The starting design was an antibody Fv against a bacterial 6-carboxy-5,6,7,8-tetrahydropterin synthase. All structures and changes in binding described here were computed, and none was confirmed by measurement.

Target sequence: MSTRIFRLTVDDHIMIAHSLQSPFFGPAQGLHGATLSIHATFERAGLDEHGVVMDIGEATGLLDQALAPLRYANLDERPEFEGTYSTTEKVIEHIAETLTSQLPEGHGLRALEVEAEEHPRARAEVRVELV

Starting design: VH: QVQLKQSGPGLVQPSQSLSITCTVSGFSLTNYSIHWVRQSPGKGLEWLGVIKVTGKQKYNTPFTSRLSINKDNSKSQVFFKMNSLQSNDTAIYYCARLESTSVANLYYWGQGTLVTVSA VL: DILLTQSPVILSVSPGERVSFSCRASQSVVILLHWYQQRTNGSPRLLIKYSTNLESGIPSRFSGSGSGTDFTLSINSVESEDIADYYCQQSMQSPLTFGAGTKLELK

The predicted pose of the binder on its target:
């Protein structure tokens, strides 16, 4: 077996407020708070010269940096959500775009995934192919 | 392809109103907000406000009393109106759209409308 | 509002030289800092998003760095088509704000 796929996941959370102002969303149309558990997964074919997918401190730092503008934020006031509904899917898409923009040159990763869980019975995920 | 086309240039007398129409193509106003930015010698690039997909507005604080942005989704048009213009309102006025719904950078810009307020 | 201070006001360089543009924010914008080019009679053109991410179609001689409050745009070998004004813009909060710009001119 010449190649294996390795994944590194780092976790964090954010507390937000938002409203989803369409009849489609029912009660979520009103301003409400949410805690989102966030999982960022970095995927690599093989390992690097240090035997890792990437440095865990770097991965944790990138996630913290991506989440910092969202912590304790009212998403209705965030510029990046002014033209869309701030659904869980749109939030993790934004986080994934931010993480992707900050990956170092030559990172060697093949994919990045971001998952969010608002409550135990449901989660959303986005995958970004990097190759 | 995404385009934003603005109404032509304007000469405005002091205390009069400015009206600019931004006609968009390549996307729907039900999916993207339209931002307004002006550029003047005195203050450079200045964000004026946004009309959201819902039709609600957010105006930069100095302009709240005299700025009105409306749209017609079916005509793909956004209507910018500013009242009580003075000489320091002389600027190039732009409508602009974000690159995507997940970022907050202004990627698509209209050609600009030069507005001159006579002294 | 978040104030963005750009320096210098004017950069005069010879073709082929490396040049750097500075933008300093009055409070942390983390990485939510973007760079624009504006040529004479043109609309602003996005060069770099999220401090460091080169926009598609922008030449690789452009690069960006920084986080928090101090940001730099660089051109590693200036070409004649780079004559323009350069602006930084933050998206950490509304209102969106821009720096006053740096003019690049060739000697």
């Amino acid at each position: 077996m010449s190649t294996r796929i390795f994944r590194l996941t780092v976790d964090d959370h954010i507390m937000i407020a938002h409203s989803l102002q369409s009849p489609f969303f029912g009660p979520a149309q009103g301003l409400h708070g949410a805690t989102l558990s966030i999982h960022a997964t970095f995927e690599r074919a093989g390992l690097d010269e240090h035997g890792v997918v990437m440095d865990i401190g770097e991965a944790t730092g990138l996630l913290d940096q991506a989440l910092a503008p969202l912590r304790y934020a009212n998403l209705d006031e965030r510029p990046e959500f002014e033209g869309t509904y701030s659904t869980t899917e749109k939030v993790i898409e934004h986080i994934a775009e931010t993480l992707t923009s900050q990956l170092p040159e030559g990172h060697g990763l093949r994919a990045l995934e971001v998952e969010a869980e608002e409550h135990p019975r449901a989660r959303a995920e986005v995958r970004v192919e990097l190759v | 392809q995404v385009q934003l086309k603005q109404s032509g240039p304007g000469l405005v007398q002091p205390s009069q109103s400015l009206s600019i129409t931004c006609t968009v193509s390549g996307f729907s106003l039900t999916n993207y907000s339209i931002h307004w930015v002006r550029q003047s010698p005195g203050k450079g690039l200045e964000w004026l406000g946004v009309i959201k997909v819902t039709g609600k507005q957010k105006y930069n604080t100095p302009f709240t009393s005299r700025l009105s942005i409306n749209k017609d989704n079916s005509k793909s048009q956004v209507f910018f109106k500013m009242n009580s213009l003075q000489s320091n309102d002389t600027a190039i006025y732009y409508c602009a759209r974000l690159e995507s719904t997940s970022v907050a950078n202004l990627y698509y810009w209209g050609q600009g409308t030069l507005v001159t307020v006579s002294a | 509002d978040i104030l963005l201070t750009q320096s210098p006001v004017i950069l005069s360089v010879s073709p082929g030289e490396r040049v750097s543009f500075s933008c300093r924010a009055s409070q942390s914008v983390v990485i939510l800092l973007h760079w624009y080019q504006q040529r004479t009679n043109g609309s602003p053109r996005l060069l770099i998003k999220y401090s460091t991410n080169l926009e598609s179609g922008i030449p690789s001689r452009f690069s960006g760095s920084g986080s928090g409050t101090d940001f730099t745009l660089s051109i590693n070998s200036v070409e004649s088509e780079d004559i323009a004004d350069y602006y930084c813009q933050q998206s950490m909060q509304s209102p969106l704000t821009f720096g006053a710009g740096t003019k690049l001119e060739l000697k």

Binder residues are marked HC (heavy chain) or LC (light chain), and unmarked residues belong to the target. Numbering runs sequentially along each chain and follows no antibody scheme.

The Fv straddled a loop, R78 to G83, and the helices beside it. CDR-L1 lay against the helix bearing Q65, A68 and P69, while CDR-L2 met a second helix at S101 and Q102. CDR-H3 reached H94 and E97 on that second helix, as well as P79 and E80 in the loop. CDR-L3 held R78 through backbone hydrogen bonds, and CDR-H2 touched E82, G83 and the more distant Q21.

The first variant, LC S91N, changed a CDR-L3 serine whose backbone hydrogen-bonded to R78. The mutation was predicted to make the Fv bind far worse. No reliable pose emerged, so there were no new contacts to inspect. Possibly the larger asparagine disturbed the loop shape that presented this backbone to R78. The starting design remained the running best.

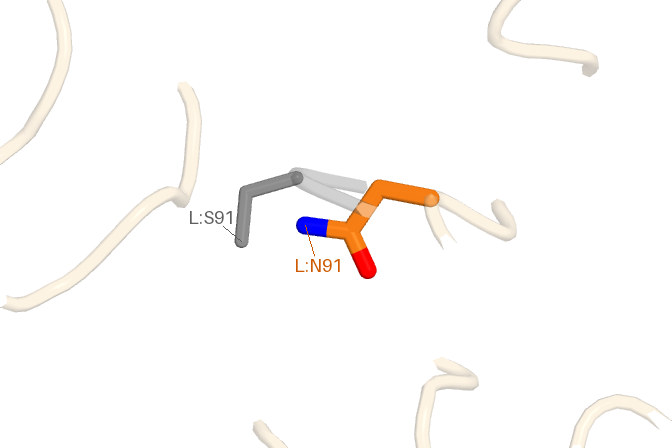
LC S91N, with no target residue near enough to draw; close-ups show the old side chain in gray, the new one in orange and target residues in blue. Here and below, any dashes link polar atoms that lie close in one sampled model; the text follows the consensus of the predictions, so the two can differ.

LC T52D replaced a CDR-L2 threonine that hydrogen-bonded to Q102. It made predicted binding far weaker and was dropped. The model could not place this variant with confidence either. One plausible reason is that a carboxylate is unwelcome near the helix's backbone carbonyls, on a target already rich in acidic residues.

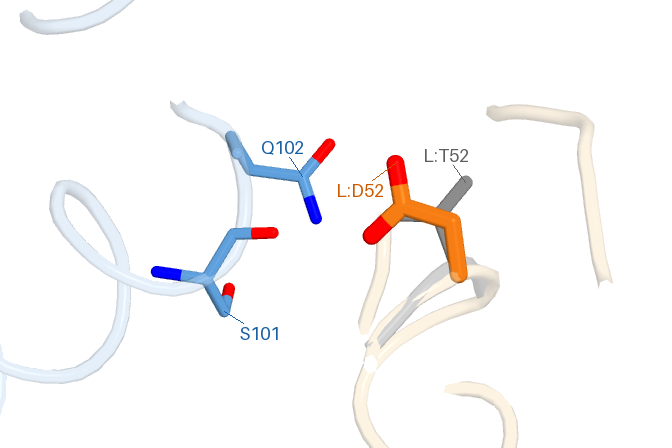
LC T52D laid onto the earlier design's pose, with target S101 and Q102.

HC K56Y altered the CDR-H2 lysine that hydrogen-bonded to Q21. The variant's computed affinity was about the same. The tyrosine only grazed Q21, while HC T54 came to rest against Y85. Either the lost bond was worth little or the new packing offset it, and the lysine stayed.

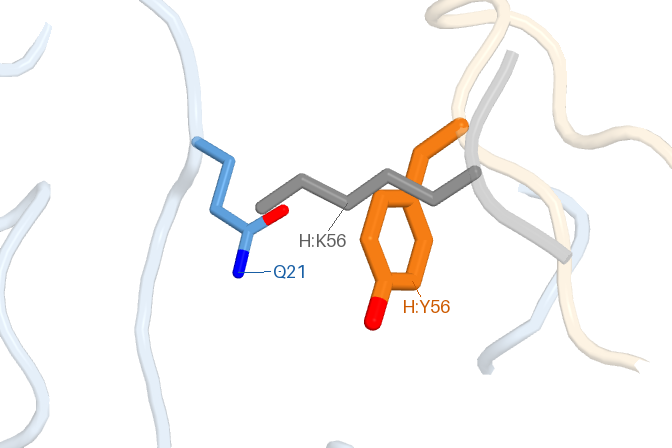
HC K56Y beside target Q21.

LC T52K returned to the threonine that bonded to Q102. After this mutation, the Fv was expected to bind tighter. The lysine lay along Q102 and hydrogen-bonded to its backbone. A long, positive side chain can offer a hydrogen to a carbonyl where aspartate cannot, which probably helps explain their opposite results. This variant became the running best.

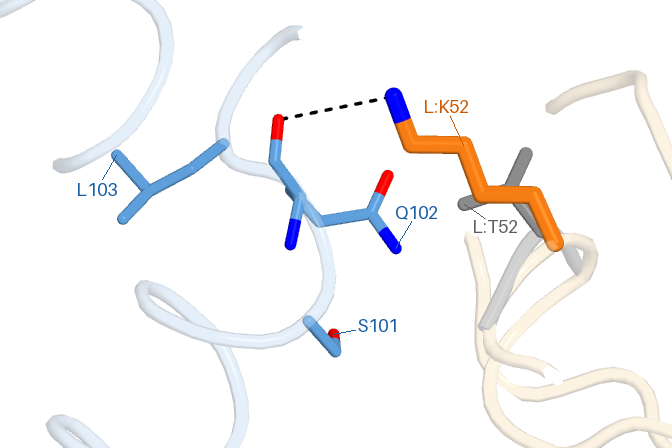
LC T52K with target S101, Q102 and L103.

LC L32Y changed a CDR-L1 leucine that packed against P69. In the model, it rendered the Fv stickier toward the target. The tyrosine kept the P69 contact and added hydrogen bonds to the backbone of Q65 and A66. An aromatic ring suits the face of a proline, and the hydroxyl likely anchored it to the helix.

The pose also shifted. HC S33 traded a bond to the backbone of E82 for one to its side chain, and HC H35 bonded to E82 as well. HC T101 let go of K90, and HC S102 of E93. Some of the gain may have come from this reseating. The mutation was carried forward.

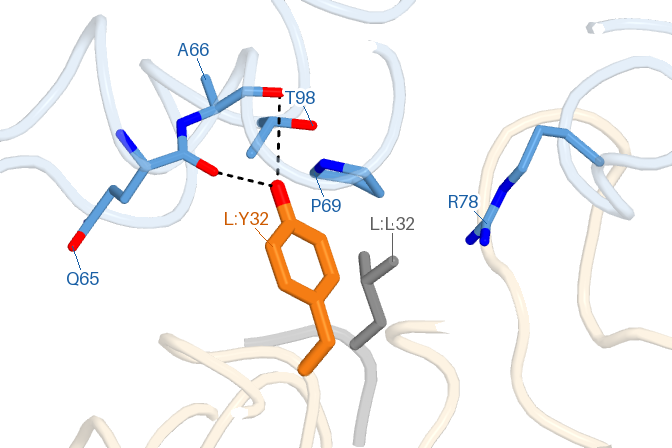
LC L32Y with target Q65, A66, P69, R78 and T98.

The next variant was HC K58R + LC I31W + LC Y50A. In the running best, HC K58 formed a salt bridge with E77, LC I31 packed against Q65 and Q102, and LC Y50 brushed S101 and Q102. The combination was predicted to bind worse and was set aside.

The arginine bonded to the backbone of E77 and paired with E82, while HC K52 lost its salt bridge to E77. The tryptophan spread across L62, Q65, A66, T98 and Q102, and the backbone of LC A50 bonded to Q102. This broader contact does not explain the decline, and no single mutation can be blamed.

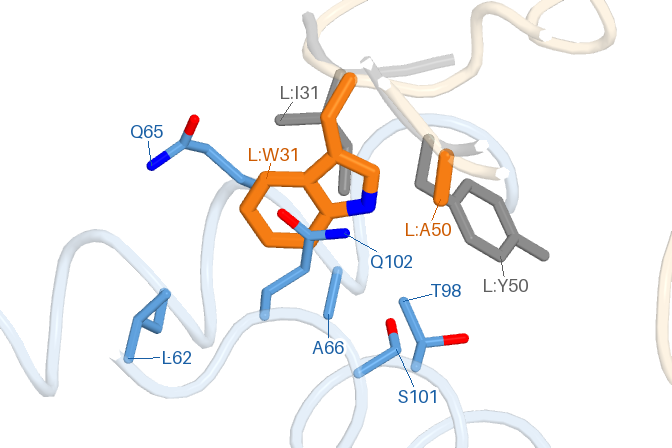
LC I31W and LC Y50A with target L62, Q65, A66, T98, S101 and Q102.

HC T54N + HC L98F + HC S102G changed a CDR-H2 threonine that skimmed Q21, a CDR-H3 leucine resting on P79, and a CDR-H3 serine that bonded to E97 and, through its backbone, to H94. Together they left modelled binding about the same. The asparagine found no steady partner, and the phenylalanine still rested on P79. The glycine gave up E97 but kept H94 and added a backbone-to-backbone bond with E80. Gains and losses may have cancelled, and none of these mutations was kept from this variant.

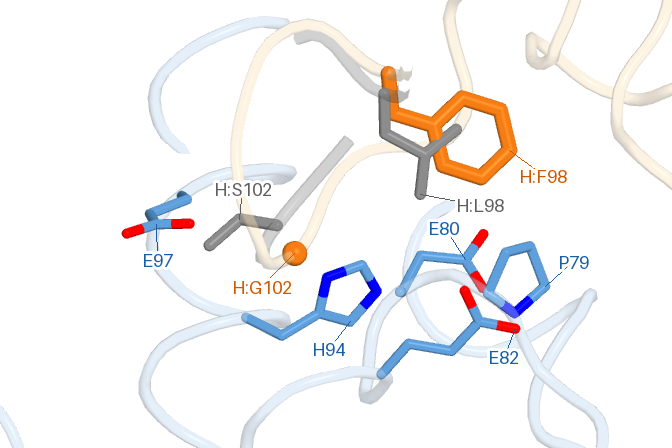
HC S102G and HC L98F with target P79, E80, E82, H94 and E97.

HC K52R replaced a CDR-H2 lysine that bonded to the backbone of D76 and formed a salt bridge with E77. Predicted affinity was maintained. The arginine kept the D76 bond but merely packed against E77, and HC T101 picked up G83. Either basic residue seemed to serve at this acidic patch, so the running best was unchanged.

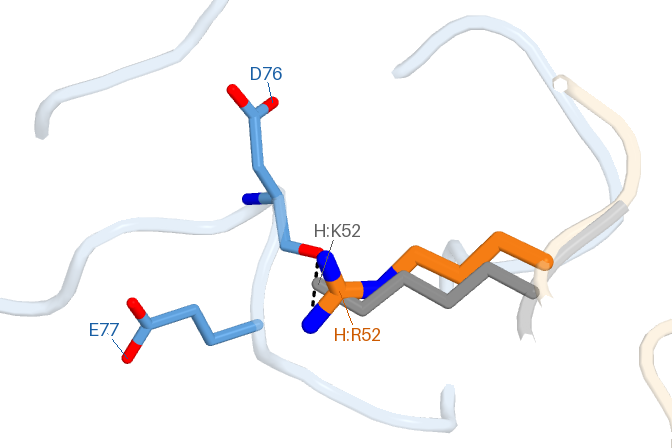
HC K52R with target D76 and E77.

HC T54N + HC K58R + LC V30Y combined changes to the threonine near Q21, the lysine paired with E77, and a CDR-L1 valine that packed against Q65. With these mutations, the Fv was expected to bind tighter, and the variant became the running best.

This time the asparagine hydrogen-bonded to Q21. The arginine again linked the backbone of E77 with the charge of E82, as its broad guanidinium allows, and HC K52 exchanged its E77 salt bridge for packing on E82. The tyrosine covered both Q65 and A68. Each change is a plausible contributor, but none was tested alone, and both HC mutations had appeared in variants that brought no gain.

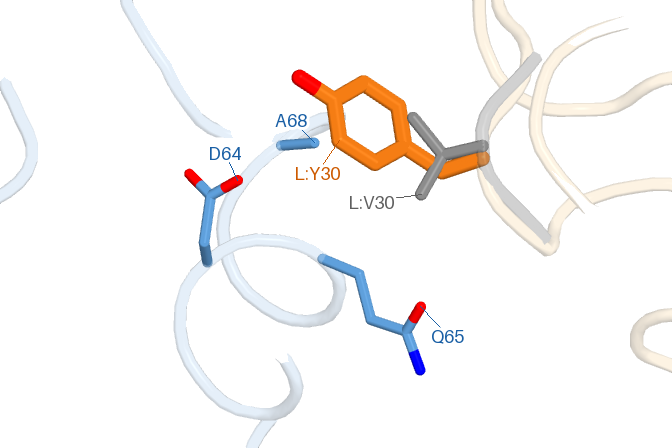
LC V30Y with target D64, Q65 and A68.

LC M92L changed a CDR-L3 methionine that packed against A68 and P69 and bonded to R78 through its backbone. It left the modelled Fv no more or less sticky. The leucine kept the R78 bond but lost the packing, and the pose shifted. HC S33 and HC H35 lost their bonds to E82, and HC K52 its bond to D76, while CDR-H3 gained contacts with K90, E93 and H94. One set of contacts apparently stood in for the other. The methionine was retained.

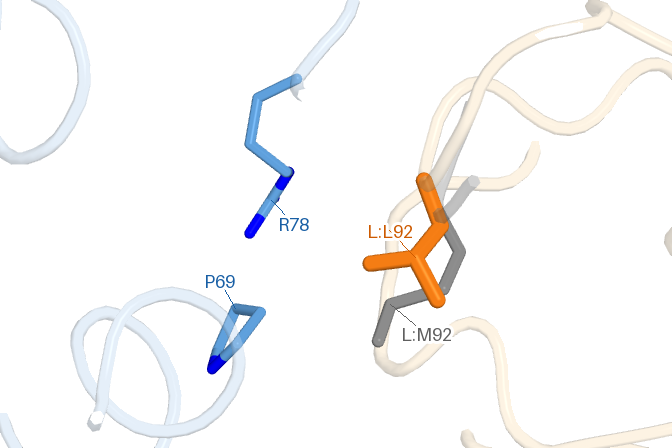
LC M92L with target P69 and R78, the old binder laid onto the new pose.

HC S102P + HC V103S + LC M92L joined that same mutation to changes at the serine bonded to H94 and E97 and at a valine that lightly touched P79 and E80. The variant was predicted to bind far worse and was discarded. The proline packed against E97 but made neither hydrogen bond, and HC S103 had no steady contact. The same bonds to E82 and D76 were lost again, although LC Y32 reached H94.

Because LC M92L alone had been neutral, suspicion falls on the CDR-H3 pair or on its combination with the leucine. Proline lacks a backbone NH and restricts loop shape, making it a likely but unproven cause.

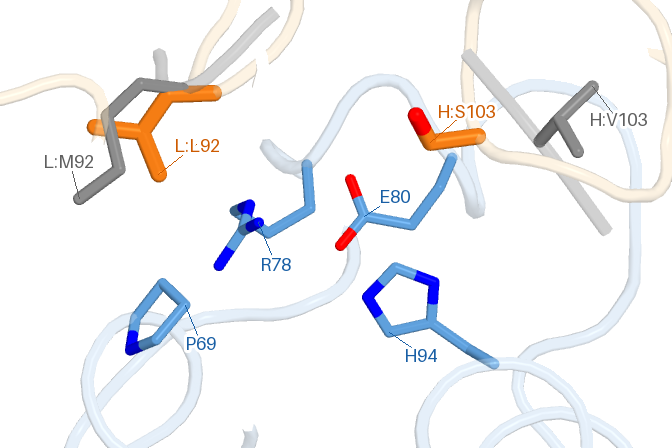
LC M92L and HC V103S with target P69, R78, E80 and H94, the old binder laid onto the new pose.

HC T101V replaced a CDR-H3 threonine in glancing contact with E80 and F81. It made computed binding no different and was not kept. The similarly shaped valine just brushed P79, E80 and F81, suggesting that the hydroxyl had been doing little in this pose.

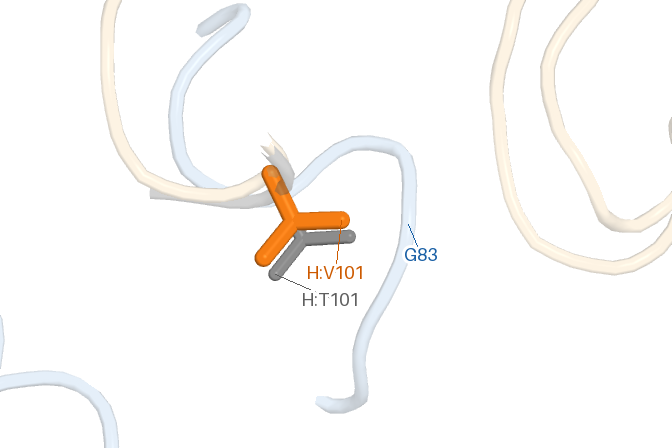
HC T101V near target G83.

HC S102F changed only the serine that bonded to H94 and E97. The variant's predicted affinity held steady. The phenylalanine kept the backbone bond to H94, lost the bond to E97, and packed against K90 and E93. The side-chain bond therefore looked replaceable, though with nothing gained the serine stayed.

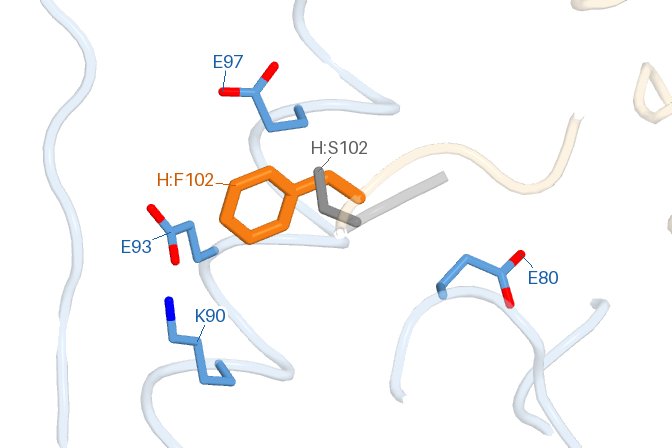
HC S102F with target E80, K90, E93 and E97.

HC S102A + LC Y30K + LC Y32F altered that serine along with both CDR-L1 tyrosines. LC Y30 had covered Q65 and A68, and LC Y32 had packed against Q65 and P69 while bonding to the backbone of Q65 and A66. After these mutations, the Fv was expected to bind far more loosely, so the running best stood.

The alanine kept only the H94 bond. The lysine still touched Q65 and A68 and added a salt bridge to D64. The phenylalanine packed broadly but could not bond to the helix backbone, and HC S33 and HC H35 lost their bonds to the E82 side chain. Since HC position 102 had tolerated losing E97, the CDR-L1 changes are the likelier cause, particularly the missing LC Y32 hydroxyl, though neither was isolated.

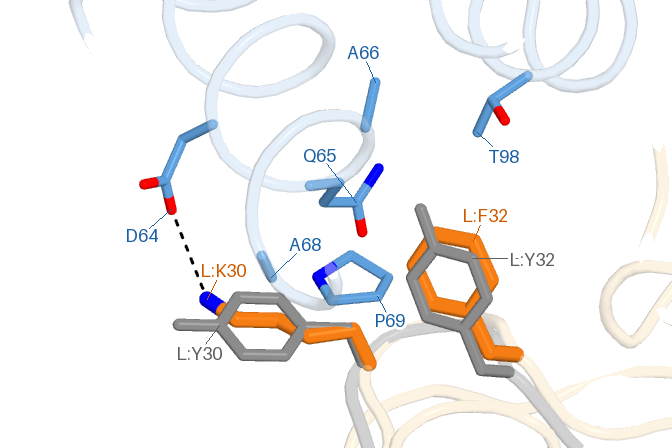
LC Y32F and LC Y30K with target D64, Q65, A66, A68, P69 and T98.

LC S94N changed a CDR-L3 serine that was only just in contact with E77. In the model, it made the Fv no more or less sticky and was not adopted. The asparagine reached the backbone of E77 with a hydrogen bond, which perhaps did little more than replace one to water.

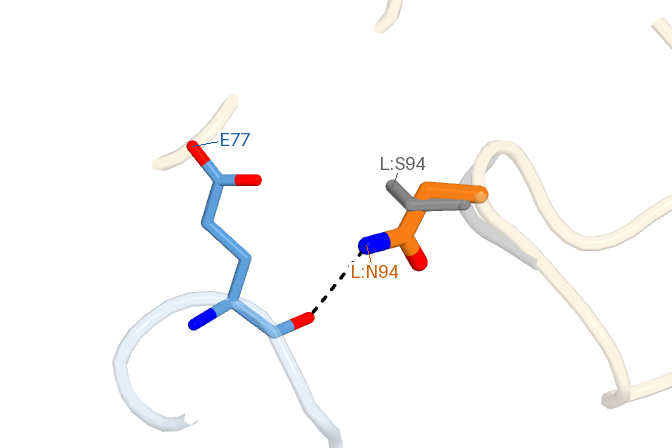
LC S94N beside target E77.

HC N54W replaced the asparagine that hydrogen-bonded to Q21. The Fv was predicted to bind much as before. The tryptophan lay instead on G83, T84 and Y85, and HC K56 lost its packing against Q21. This looked like an even trade of polar contact for surface coverage, and the asparagine stayed.

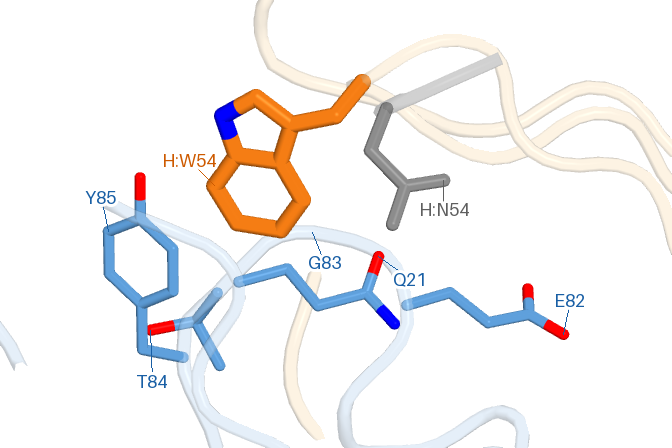
HC N54W with target Q21, E82, G83, T84 and Y85.

The best design overall was the one reached with HC T54N + HC K58R + LC V30Y, which also carried LC T52K and LC L32Y. It was predicted to bind far better than the start, with a confidently modelled interface.

Final design: VH: QVQLKQSGPGLVQPSQSLSITCTVSGFSLTNYSIHWVRQSPGKGLEWLGVIKVNGKQRYNTPFTSRLSINKDNSKSQVFFKMNSLQSNDTAIYYCARLESTSVANLYYWGQGTLVTVSA VL: DILLTQSPVILSVSPGERVSFSCRASQSVYIYLHWYQQRTNGSPRLLIKYSKNLESGIPSRFSGSGSGTDFTLSINSVESEDIADYYCQQSMQSPLTFGAGTKLELK

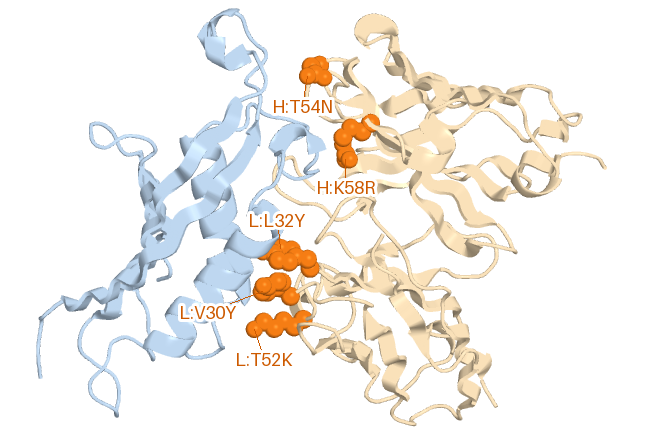
The whole final complex, with the target in pale blue, the binder in pale orange and side chains that differ from the start as orange spheres.

On the Q65 to P69 helix, the predictions favor tyrosine at LC 32, with its ring on P69 and its hydroxyl bonded to the backbone. They also support tyrosine at LC 30, though only as part of a combination. Near Q102 they favor lysine at LC 52 and strongly disfavor aspartate, although the lysine's direct contact was not among those seen in the final model.

Along D76 to E82, the favored design offered basic side chains at HC 52 and HC 58, hydrogen-bond donors for E82 at HC 33 and HC 35, and hydrophobic packing on P79 from HC L98 and HC A104. The predictions favor preserving the backbone bonds from LC 91 and LC 92 to R78, and from HC 102 to H94. HC 54, HC 56, HC 101 and LC 94 each accepted a substitution without predicted benefit.

Besides aspartate at LC 52, the modelling argues against asparagine at LC 91 and, less certainly, against proline at HC 102 or giving up the CDR-L1 tyrosines. Extra bulk or an extra hydrogen bond was often not enough to improve predicted binding.